# Side-chain choices in a minibinder against an Olsenella Dps family protein

Target, a Dps family protein from unclassified Olsenella: MATTKNIDALNQLLADLTVDYHKLQNAHWYITGKDFFQVHATLEELYDGVLPHIDEVAELILQEGGRPVASLKETLALSKVEERPSEPLSSEEAFSIVKADFELLQSDAATVKSLADESGRTVVSAAMDDILAELSKNLWMLRQQAQEI

Starting binder, 92 residues: QKLEGNEEILRKGNLELIILKLGESQFAIEVKDPKDEEKAKEIFEKLKEKVEELIKEIVKDDDYEVWYKEDRVIVIRAKEEDVLKIANEILQ

This is the structural model for those sequences.
Amino acid sequence: MATTKNIDALNQLLADLTVDYHKLQNAHWYITGKDFFQVHATLEELYDGVLPHIDEVAELILQEGGRPVASLKETLALSKVEERPSEPLSSEEAFSIVKADFELLQSDAATVKSLADESGRTVVSAAMDDILAELSKNLWMLRQQAQEI
Amino acid sequence: QKLEGNEEILRKGNLELIILKLGESQFAIEVKDPKDEEKAKEIFEKLKEKVEELIKEIVKDDDYEVWYKEDRVIVIRAKEEDVLKIANEILQ
């Protein structure tokens, strides 16, 4: 079975994915501005990409003999993703927030991968490769958006 | 000491510390006053400094994290016995 550190790192990623998924929906619902049609669609694509990872990570925790955090109360307590209020936001605000949150998820997944590699948990490490590849592509695209003048 | 499940409540007067086990070394301590939530928030701000002092004293190897949620939850990554000691000491 996996070490305590491995399971706790997976639960940190699970909580952060879960809160970020809903935060992307918040941004999708409240986005305003001249870019509305493009950004509204993009935010939906982003949270659709996050959703499968939530279930995958929760089931990895179970396979490793751990207890996935599965209530909203526990998830919000553990997560380092900060929620947004139910208020409008601009495209610039939305992409800045998404970038910061994806950087947090990238750090979470990298930590899980490092611990998995140290402990010979090859299935967990391989699953992190898929998540990290998706985050790397999304973060590259977000950086291109931020540099647009 | 050990939690008897995933939750324990420590009380002194009206103040409640609700301890949630989130993982093997991940815990949340919610600070509540059922009769006066604004007072609980004020007490919470004082408890942050006390937690920072205690965790350095109790967790010997610096392998811990502490963060705070809103004005009411302390989240600690550390051994269960150390977290319970911290919770009992901040209640005093």
């Amino acid at each position: 079975m996996a070490t305590t550190k491995n399971i706790d790192a997976l639960n940190q990623l699970l909580a952060d994915l879960t809160v970020d998924y809903h935060k992307l929906q918040n941004a999708h619902w409240y986005i305003t501005g001249k870019d509305f049609f493009q950004v509204h669609a993009t935010l939906e694509e982003l949270y659709d990409g996050v959703l499968p990872h939530i279930d995958e990570v929760a089931e990895l925790i179970l396979q490793e003999g751990g207890r996935p955090v599965a209530s909203l109360k526990e998830t919000l307590a553990l997560s380092k993703v900060e929620e947004r209020p139910s208020e409008p936001l601009s495209s610039e605000e939305a992409f800045s927030i998404v970038k910061a949150d994806f950087e947090l998820l990238q750090s979470d997944a990298a930590t899980v991968k490092s611990l998995a590699d140290e402990s010979g948990r090859t299935v967990v490490s391989a699953a992190m490769d898929d998540i990290l590849a998706e985050l790397s592509k999304n973060l590259w695209m977000l950086r291109q958006q931020a540099q647009e003048i | 000491q050990k939690l008897e499940g995933n939750e324990e409540i420590l009380r002194k007067g009206n103040l409640e510390l609700i301890i949630l086990k989130l993982g093997e070394s991940q815990f949340a301590i919610e600070v509540k006053d059922p009769k006066d939530e604004e007072k609980a928030k004020e007490i919470f701000e004082k408890l942050k400094e006390k937690v920072e002092e205690l965790i350095k004293e109790i967790v010997k190897d610096d392998d811990y994290e502490v963060w705070y949620k809103e004005d009411r939850v302390i989240v600690i990554r550390a051994k269960e016995e150390d977290v319970l000691k911290i919770a009992n000491e901040i209640l005093q």

## The site

The binder's strands and a connecting loop meet two parts of the target. One is a helix bearing Thr4, Asp8, Asn11 and Gln12. The other runs from Arg67 to Glu82 and offers nonpolar Ala77 and Leu78, charged Lys73 and Lys80, and accessible backbone groups.

All structures and binding effects here are computed, and none comes from an experiment. Substitutions are always in the binder, and each variant is built on and compared with the current lead, the best design so far.

## Leu20Arg, Leu22Arg and Gln26Asn

This variant has arginine in place of both Leu20 and Leu22, and asparagine in place of Gln26. On the target, Leu20 touches Lys73, Leu22 covers Glu74, Ala77 and Leu78, and Gln26 hydrogen-bonds to the Asp8 backbone.

The predicted effect is strongly negative, with no reliable pose. Added charge on a partly nonpolar surface may be responsible.

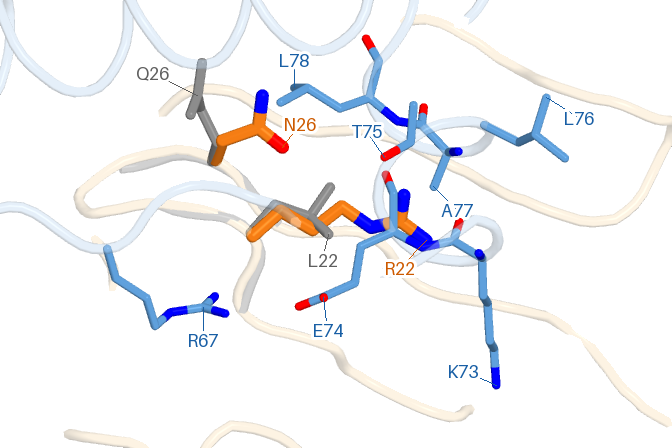
Leu22Arg and Gln26Asn overlaid on the earlier pose near target Glu74, Ala77 and Leu78, with old side chains gray, new ones orange and target residues blue. Here and below, any dashes link polar atoms that lie close in one sampled model; only those that persist from model to model count as bonds in the text.

## Trp67Tyr and Ile74Thr

Tyrosine goes in place of Trp67, which rests against target Leu78 and Lys80, and threonine in place of Ile74, which has no consistent contact.

The predicted effect is positive, and both carry forward. Tyr67 keeps the packing and hydrogen-bonds to target Gln12 and the Leu78 backbone, while Thr74 bonds to the target's Ala77 backbone. The hydroxyls probably help by reaching unused polar groups. Elsewhere, binder Glu7 gains a salt bridge to target Lys73, and binder Asp63 loses one to target Lys5.

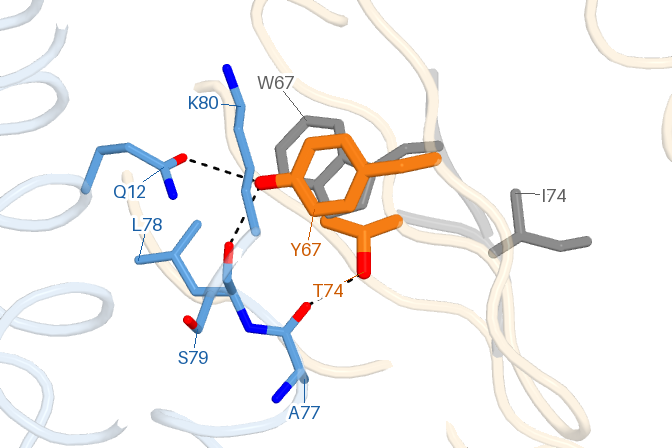
Trp67Tyr and Ile74Thr with target Gln12, Ala77, Leu78 and Lys80.

## Ser25Gln

Glutamine stands in place of Ser25, a loop residue that hydrogen-bonds to target Asp8 through both backbone and side chain.

With a positive predicted effect, this becomes the current lead. Gln25 keeps only the backbone bond, so the contacts do not explain the gain.

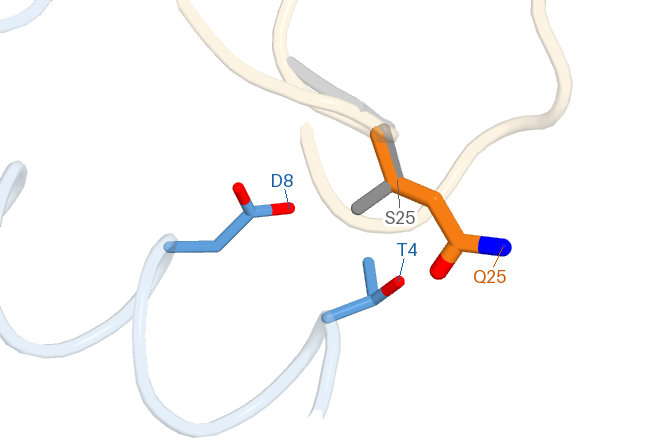
Ser25Gln with target Thr4 and Asp8.

## Glu7Gln and Ile76Arg

Next come glutamine in place of Glu7, now only grazing target Lys73, and arginine in place of Ile76, which brushes target Gln12 and Leu78.

The predicted effect is sharply negative, leaving the binder's placement uncertain. Arginine may be too large and charged to sit beside target Leu78.

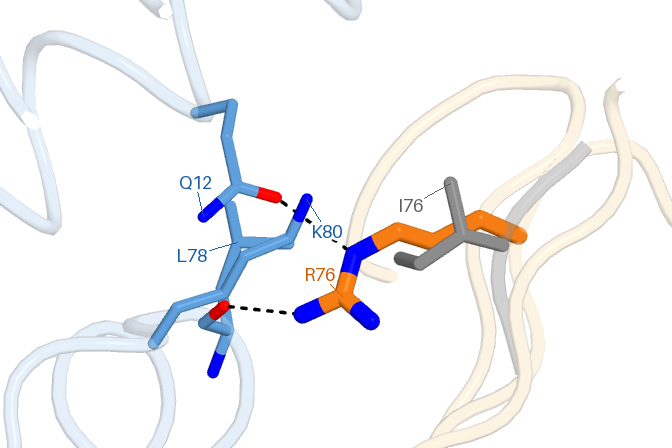
Ile76Arg with target Gln12, Leu78 and Lys80.

## Glu24Ser, Lys69Ile and Arg72Phe

This variant puts serine in place of Glu24, isoleucine in place of Lys69 and phenylalanine in place of Arg72. On the target, Glu24 meets Thr4 and Asp8, Lys69 skims Leu76, Ser79 and Val81, and Arg72 lies against Ala77.

A large negative effect is predicted, and no dependable complex emerges. Isoleucine may suit the polar backbone near position 69 poorly.

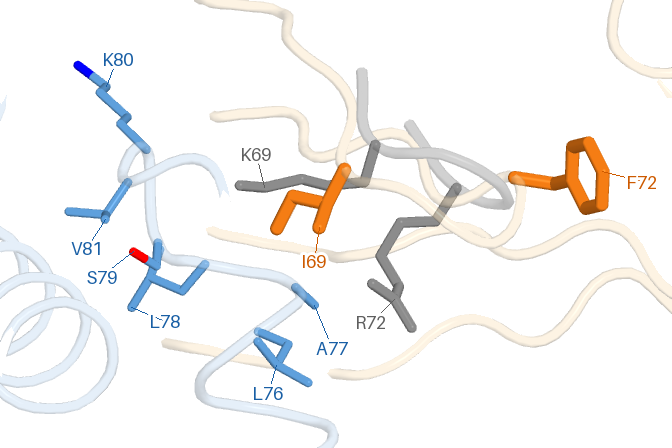
Lys69Ile and Arg72Phe overlaid on the earlier pose, with target Leu76 through Val81.

## Leu20Val, Leu22Asn and Ala28Ser

Here valine is in place of Leu20, asparagine in place of Leu22 and serine in place of Ala28. The leucines cover target Lys73, Glu74, Ala77 and Leu78, while Ala28 just reaches target Ala77.

The predicted effect is strongly negative, without a settled pose. Shorter or more polar side chains plausibly weaken the nonpolar packing.

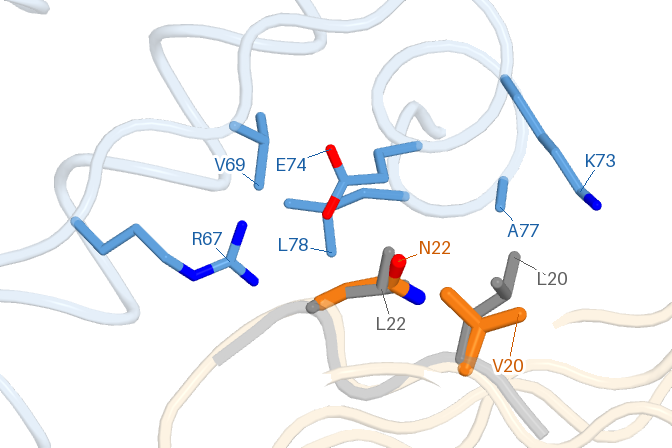
Leu22Asn and Leu20Val overlaid on the earlier pose, with target Lys73, Glu74 and Leu78.

## Glu24Ser, Ala28Ser and Tyr67Arg

Serine goes in place of both Glu24 and Ala28, and arginine in place of Tyr67. On the target, Glu24 contacts Thr4 and Asp8, Ala28 grazes Ala77, and Tyr67 lies across Leu78 and Lys80.

The predicted effect is negative by a wide margin. Ser24 adds a hydrogen bond to target Asp8, and Ser28 changes little. Arg67 still bonds to the target's Leu78 backbone but no longer packs against that residue, suggesting that the ring matters.

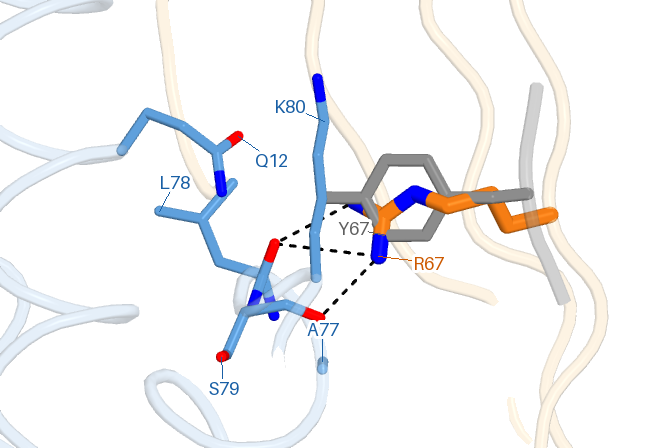
Tyr67Arg with target Gln12, Leu78 and Lys80.

## Lys32Arg, Arg72Ile and Ile76Thr

The substitutions are arginine in place of Lys32, isoleucine in place of Arg72 and threonine in place of Ile76. Lys32 has no lasting target partner, Arg72 rests on target Ala77, and Ile76 brushes target Gln12 and Leu78.

The predicted effect is positive, so all three join the current lead. The new residues touch the target lightly at most, but binder Tyr67 regains a hydrogen bond to target Gln12 that had lapsed. The benefit may be indirect.

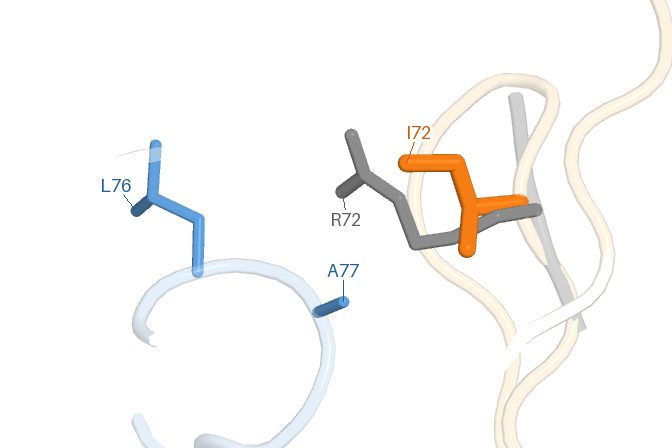
Arg72Ile with target Leu76 and Ala77.

## Leu20Ala, Glu30Arg and Glu65Lys

Alanine comes in place of Leu20, arginine in place of Glu30 and lysine in place of Glu65. Leu20 leans on target Lys73, while Glu30 and Glu65 form salt bridges with target Lys73 and Lys80, respectively.

The predicted effect is heavily negative, and the binder cannot be placed reliably. Both charge reversals probably turn attraction into repulsion.

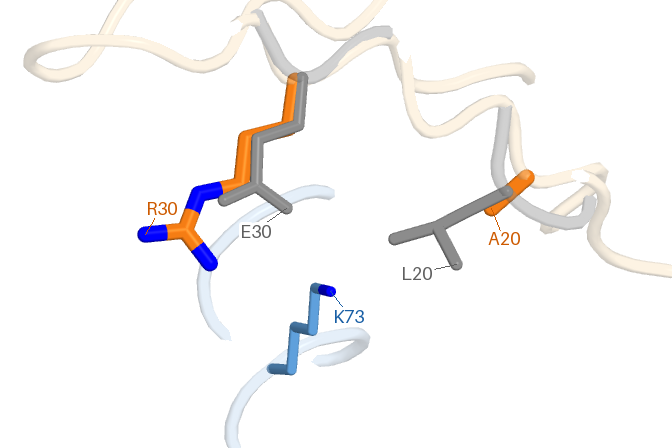
Glu30Arg and Leu20Ala overlaid on the earlier pose, with target Lys73.

## Ile18Tyr, Gln26Met and Glu65Tyr

This variant has tyrosine in place of both Ile18 and Glu65, and methionine in place of Gln26. Ile18 lacks a regular contact, Glu65 pairs with target Lys80, and Gln26 bonds to the target's Asp8 backbone.

The effect is predicted to be strongly negative, with no convincing pose. Losing the amide's hydrogen bond and the salt bridge could both contribute.

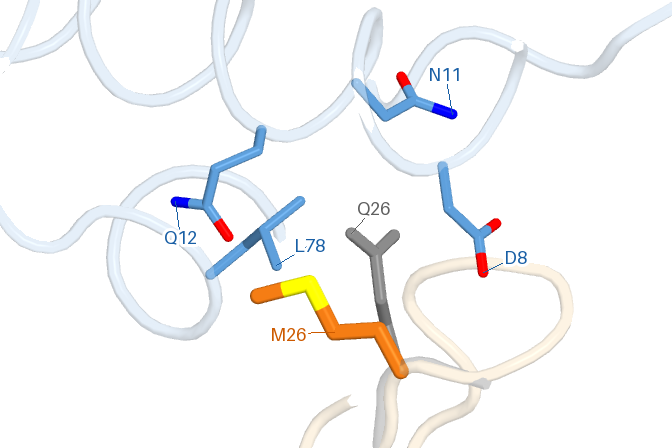
Gln26Met overlaid on the earlier pose, with target Asp8, Asn11 and Leu78.

## Lys69Ile

The only substitution is isoleucine in place of Lys69, which now hydrogen-bonds to the backbone of target Leu76, Ser79 and Val81.

On its own it has a large negative predicted effect and leaves the pose unresolved. Lysine's long arm can present an ammonium group to several carbonyls, a likely anchor that isoleucine cannot supply. This could also explain the earlier variant containing Ile69.

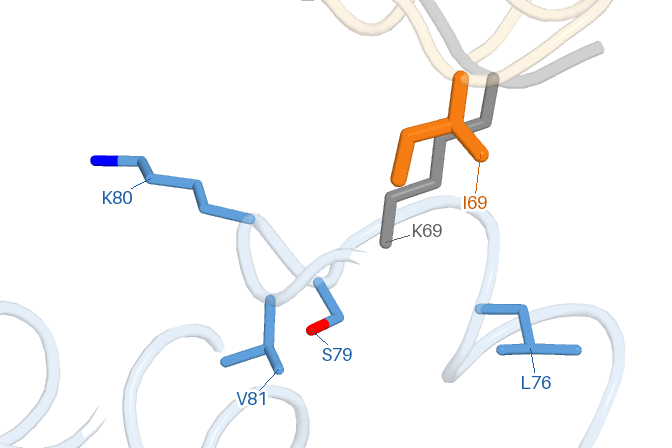
Lys69Ile with target Leu76, Ser79 and Val81.

## Ala28His and Glu30Asp

Histidine goes in place of Ala28, which grazes target Ala77, and aspartate in place of Glu30, the partner of target Lys73.

The predicted effect is sharply negative, with no trustworthy placement. Histidine may crowd the interface, or aspartate may be too short for the salt bridge.

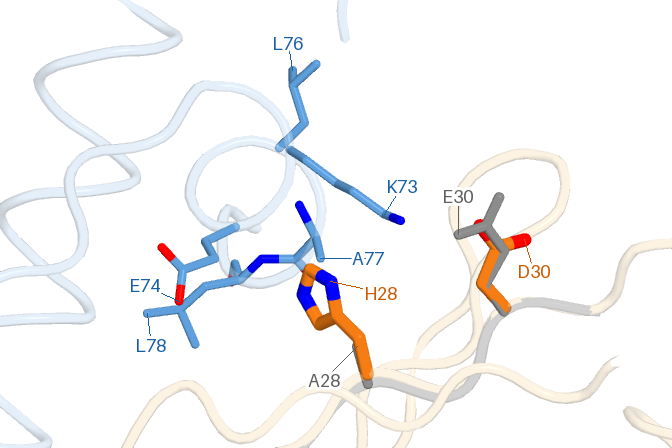
Ala28His and Glu30Asp overlaid on the earlier pose, with target Lys73 and Ala77.

## Leu20Phe, Val73Ile and Ile90Leu

Here phenylalanine is in place of Leu20, isoleucine in place of Val73 and leucine in place of Ile90. Only Leu20 consistently touches the target, at Lys73.

A positive predicted effect makes this the current lead. Phe20 stays against target Lys73, and the other two still make no lasting contact. Binder Leu22 trades target Arg67 and Ala77 for Asn11 and Val69, and binder Gln26 gains a hydrogen bond to target Asn11. The ring may adjust how the sheet sits, though the other substitutions could contribute.

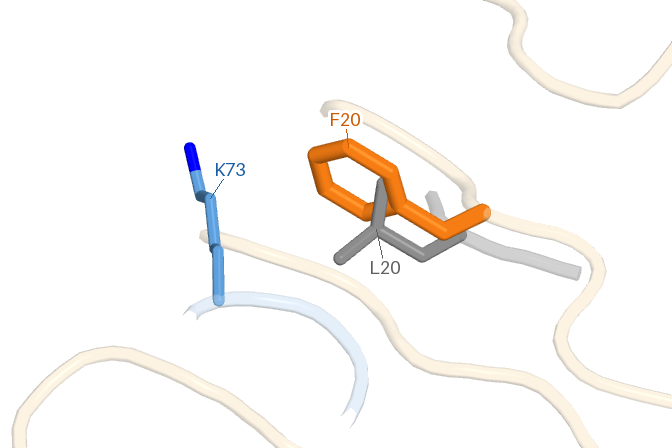
Leu20Phe with target Lys73.

## Leu22Tyr, Tyr67Gln and Thr74Val

This variant puts tyrosine in place of Leu22, glutamine in place of Tyr67 and valine in place of Thr74. On the target, Leu22 sits among Val69, Glu74 and Leu78, Tyr67 covers Leu78 and Lys80, and Thr74 bonds to the Ala77 backbone.

The predicted effect is strongly negative, and no clear pose results. Crowding at 22, the missing ring at 67 and the missing hydroxyl at 74 are all plausible causes.

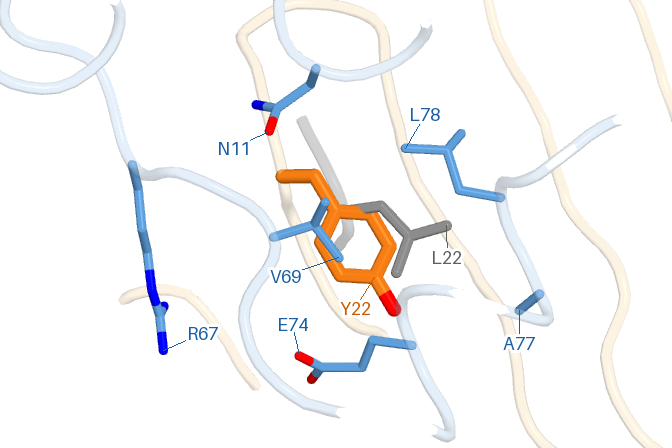
Leu22Tyr with target Val69, Glu74 and Leu78.

## Gln26Gly

Glycine stands in place of Gln26, which touches target Leu78 and hydrogen-bonds to target Asn11 and the Asp8 backbone.

The predicted effect is large and negative. Gly26 holds none of these contacts, and the binder shifts. Although new contacts appear, binder Lys21 and Leu22 lose their backbone bonds to target Arg67 and Asn11. Glutamine therefore seems to keep the interface aligned.

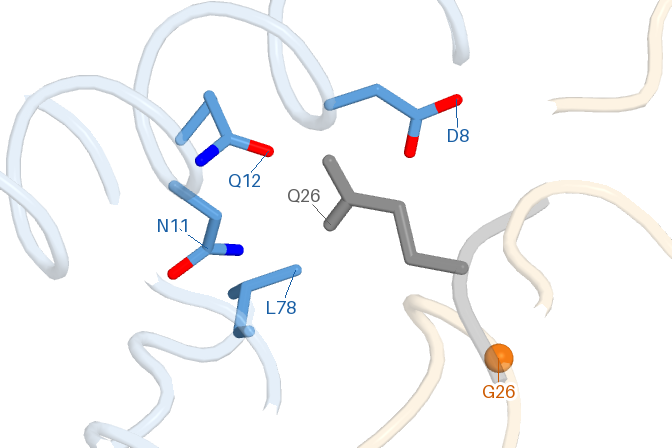
Gln26Gly with target Asp8, Asn11 and Leu78.

## Leu22Asn, Gln25Lys and Gln26Lys

Asparagine goes in place of Leu22, and lysine in place of both Gln25 and Gln26. Leu22 nestles against target Val69, Glu74 and Leu78, and both glutamines hydrogen-bond to target Asp8.

A strongly negative effect is predicted, with the pose left in doubt. Losing leucine's packing and the Gln26 amide probably outweighs any attraction to target Asp8.

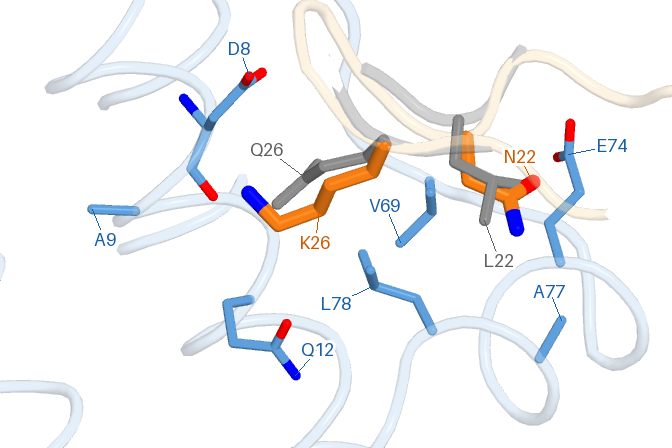
Gln26Lys and Leu22Asn overlaid on the earlier pose, with target Asp8, Val69 and Leu78.

## What this target wants

The best design carries Phe20, Gln25, Arg32, Tyr67, Ile72, Ile73, Thr74, Thr76 and Leu90. It is predicted to be far better than the start, with a confidently modelled interface.

Final sequence: QKLEGNEEILRKGNLELIIFKLGEQQFAIEVRDPKDEEKAKEIFEKLKEKVEELIKEIVKDDDYEVYYKEDIITVTRAKEEDVLKIANELLQ

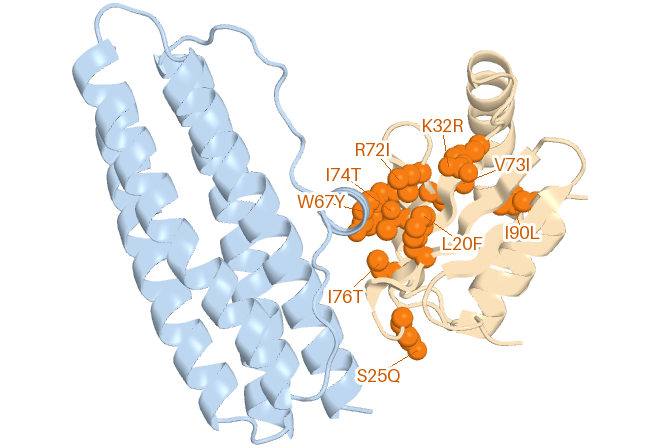
The final complex, with the target pale blue, the binder pale orange and side chains that differ from the start as orange spheres.

The predictions favor binder Lys69, reaching the backbone of target Leu76, Ser79 and Val81, and binder Gln26, bridging target Asp8, Asn11 and Leu78. Single substitutions support both, and also favor glutamine over serine at 25.

The other preferences come from combined substitutions and are less certain. They point to leucine at 22, a large nonpolar residue at 20, tyrosine at 67 for packing and hydrogen bonding, and threonine at 74 for the target's Ala77 backbone. Glutamates at 30 and 65 complement target Lys73 and Lys80.

The predictions argue against reversing those charges, putting polar residues at 22, adding bulk at 28 or 76, and removing the hydrogen-bonding groups at 26 or 69.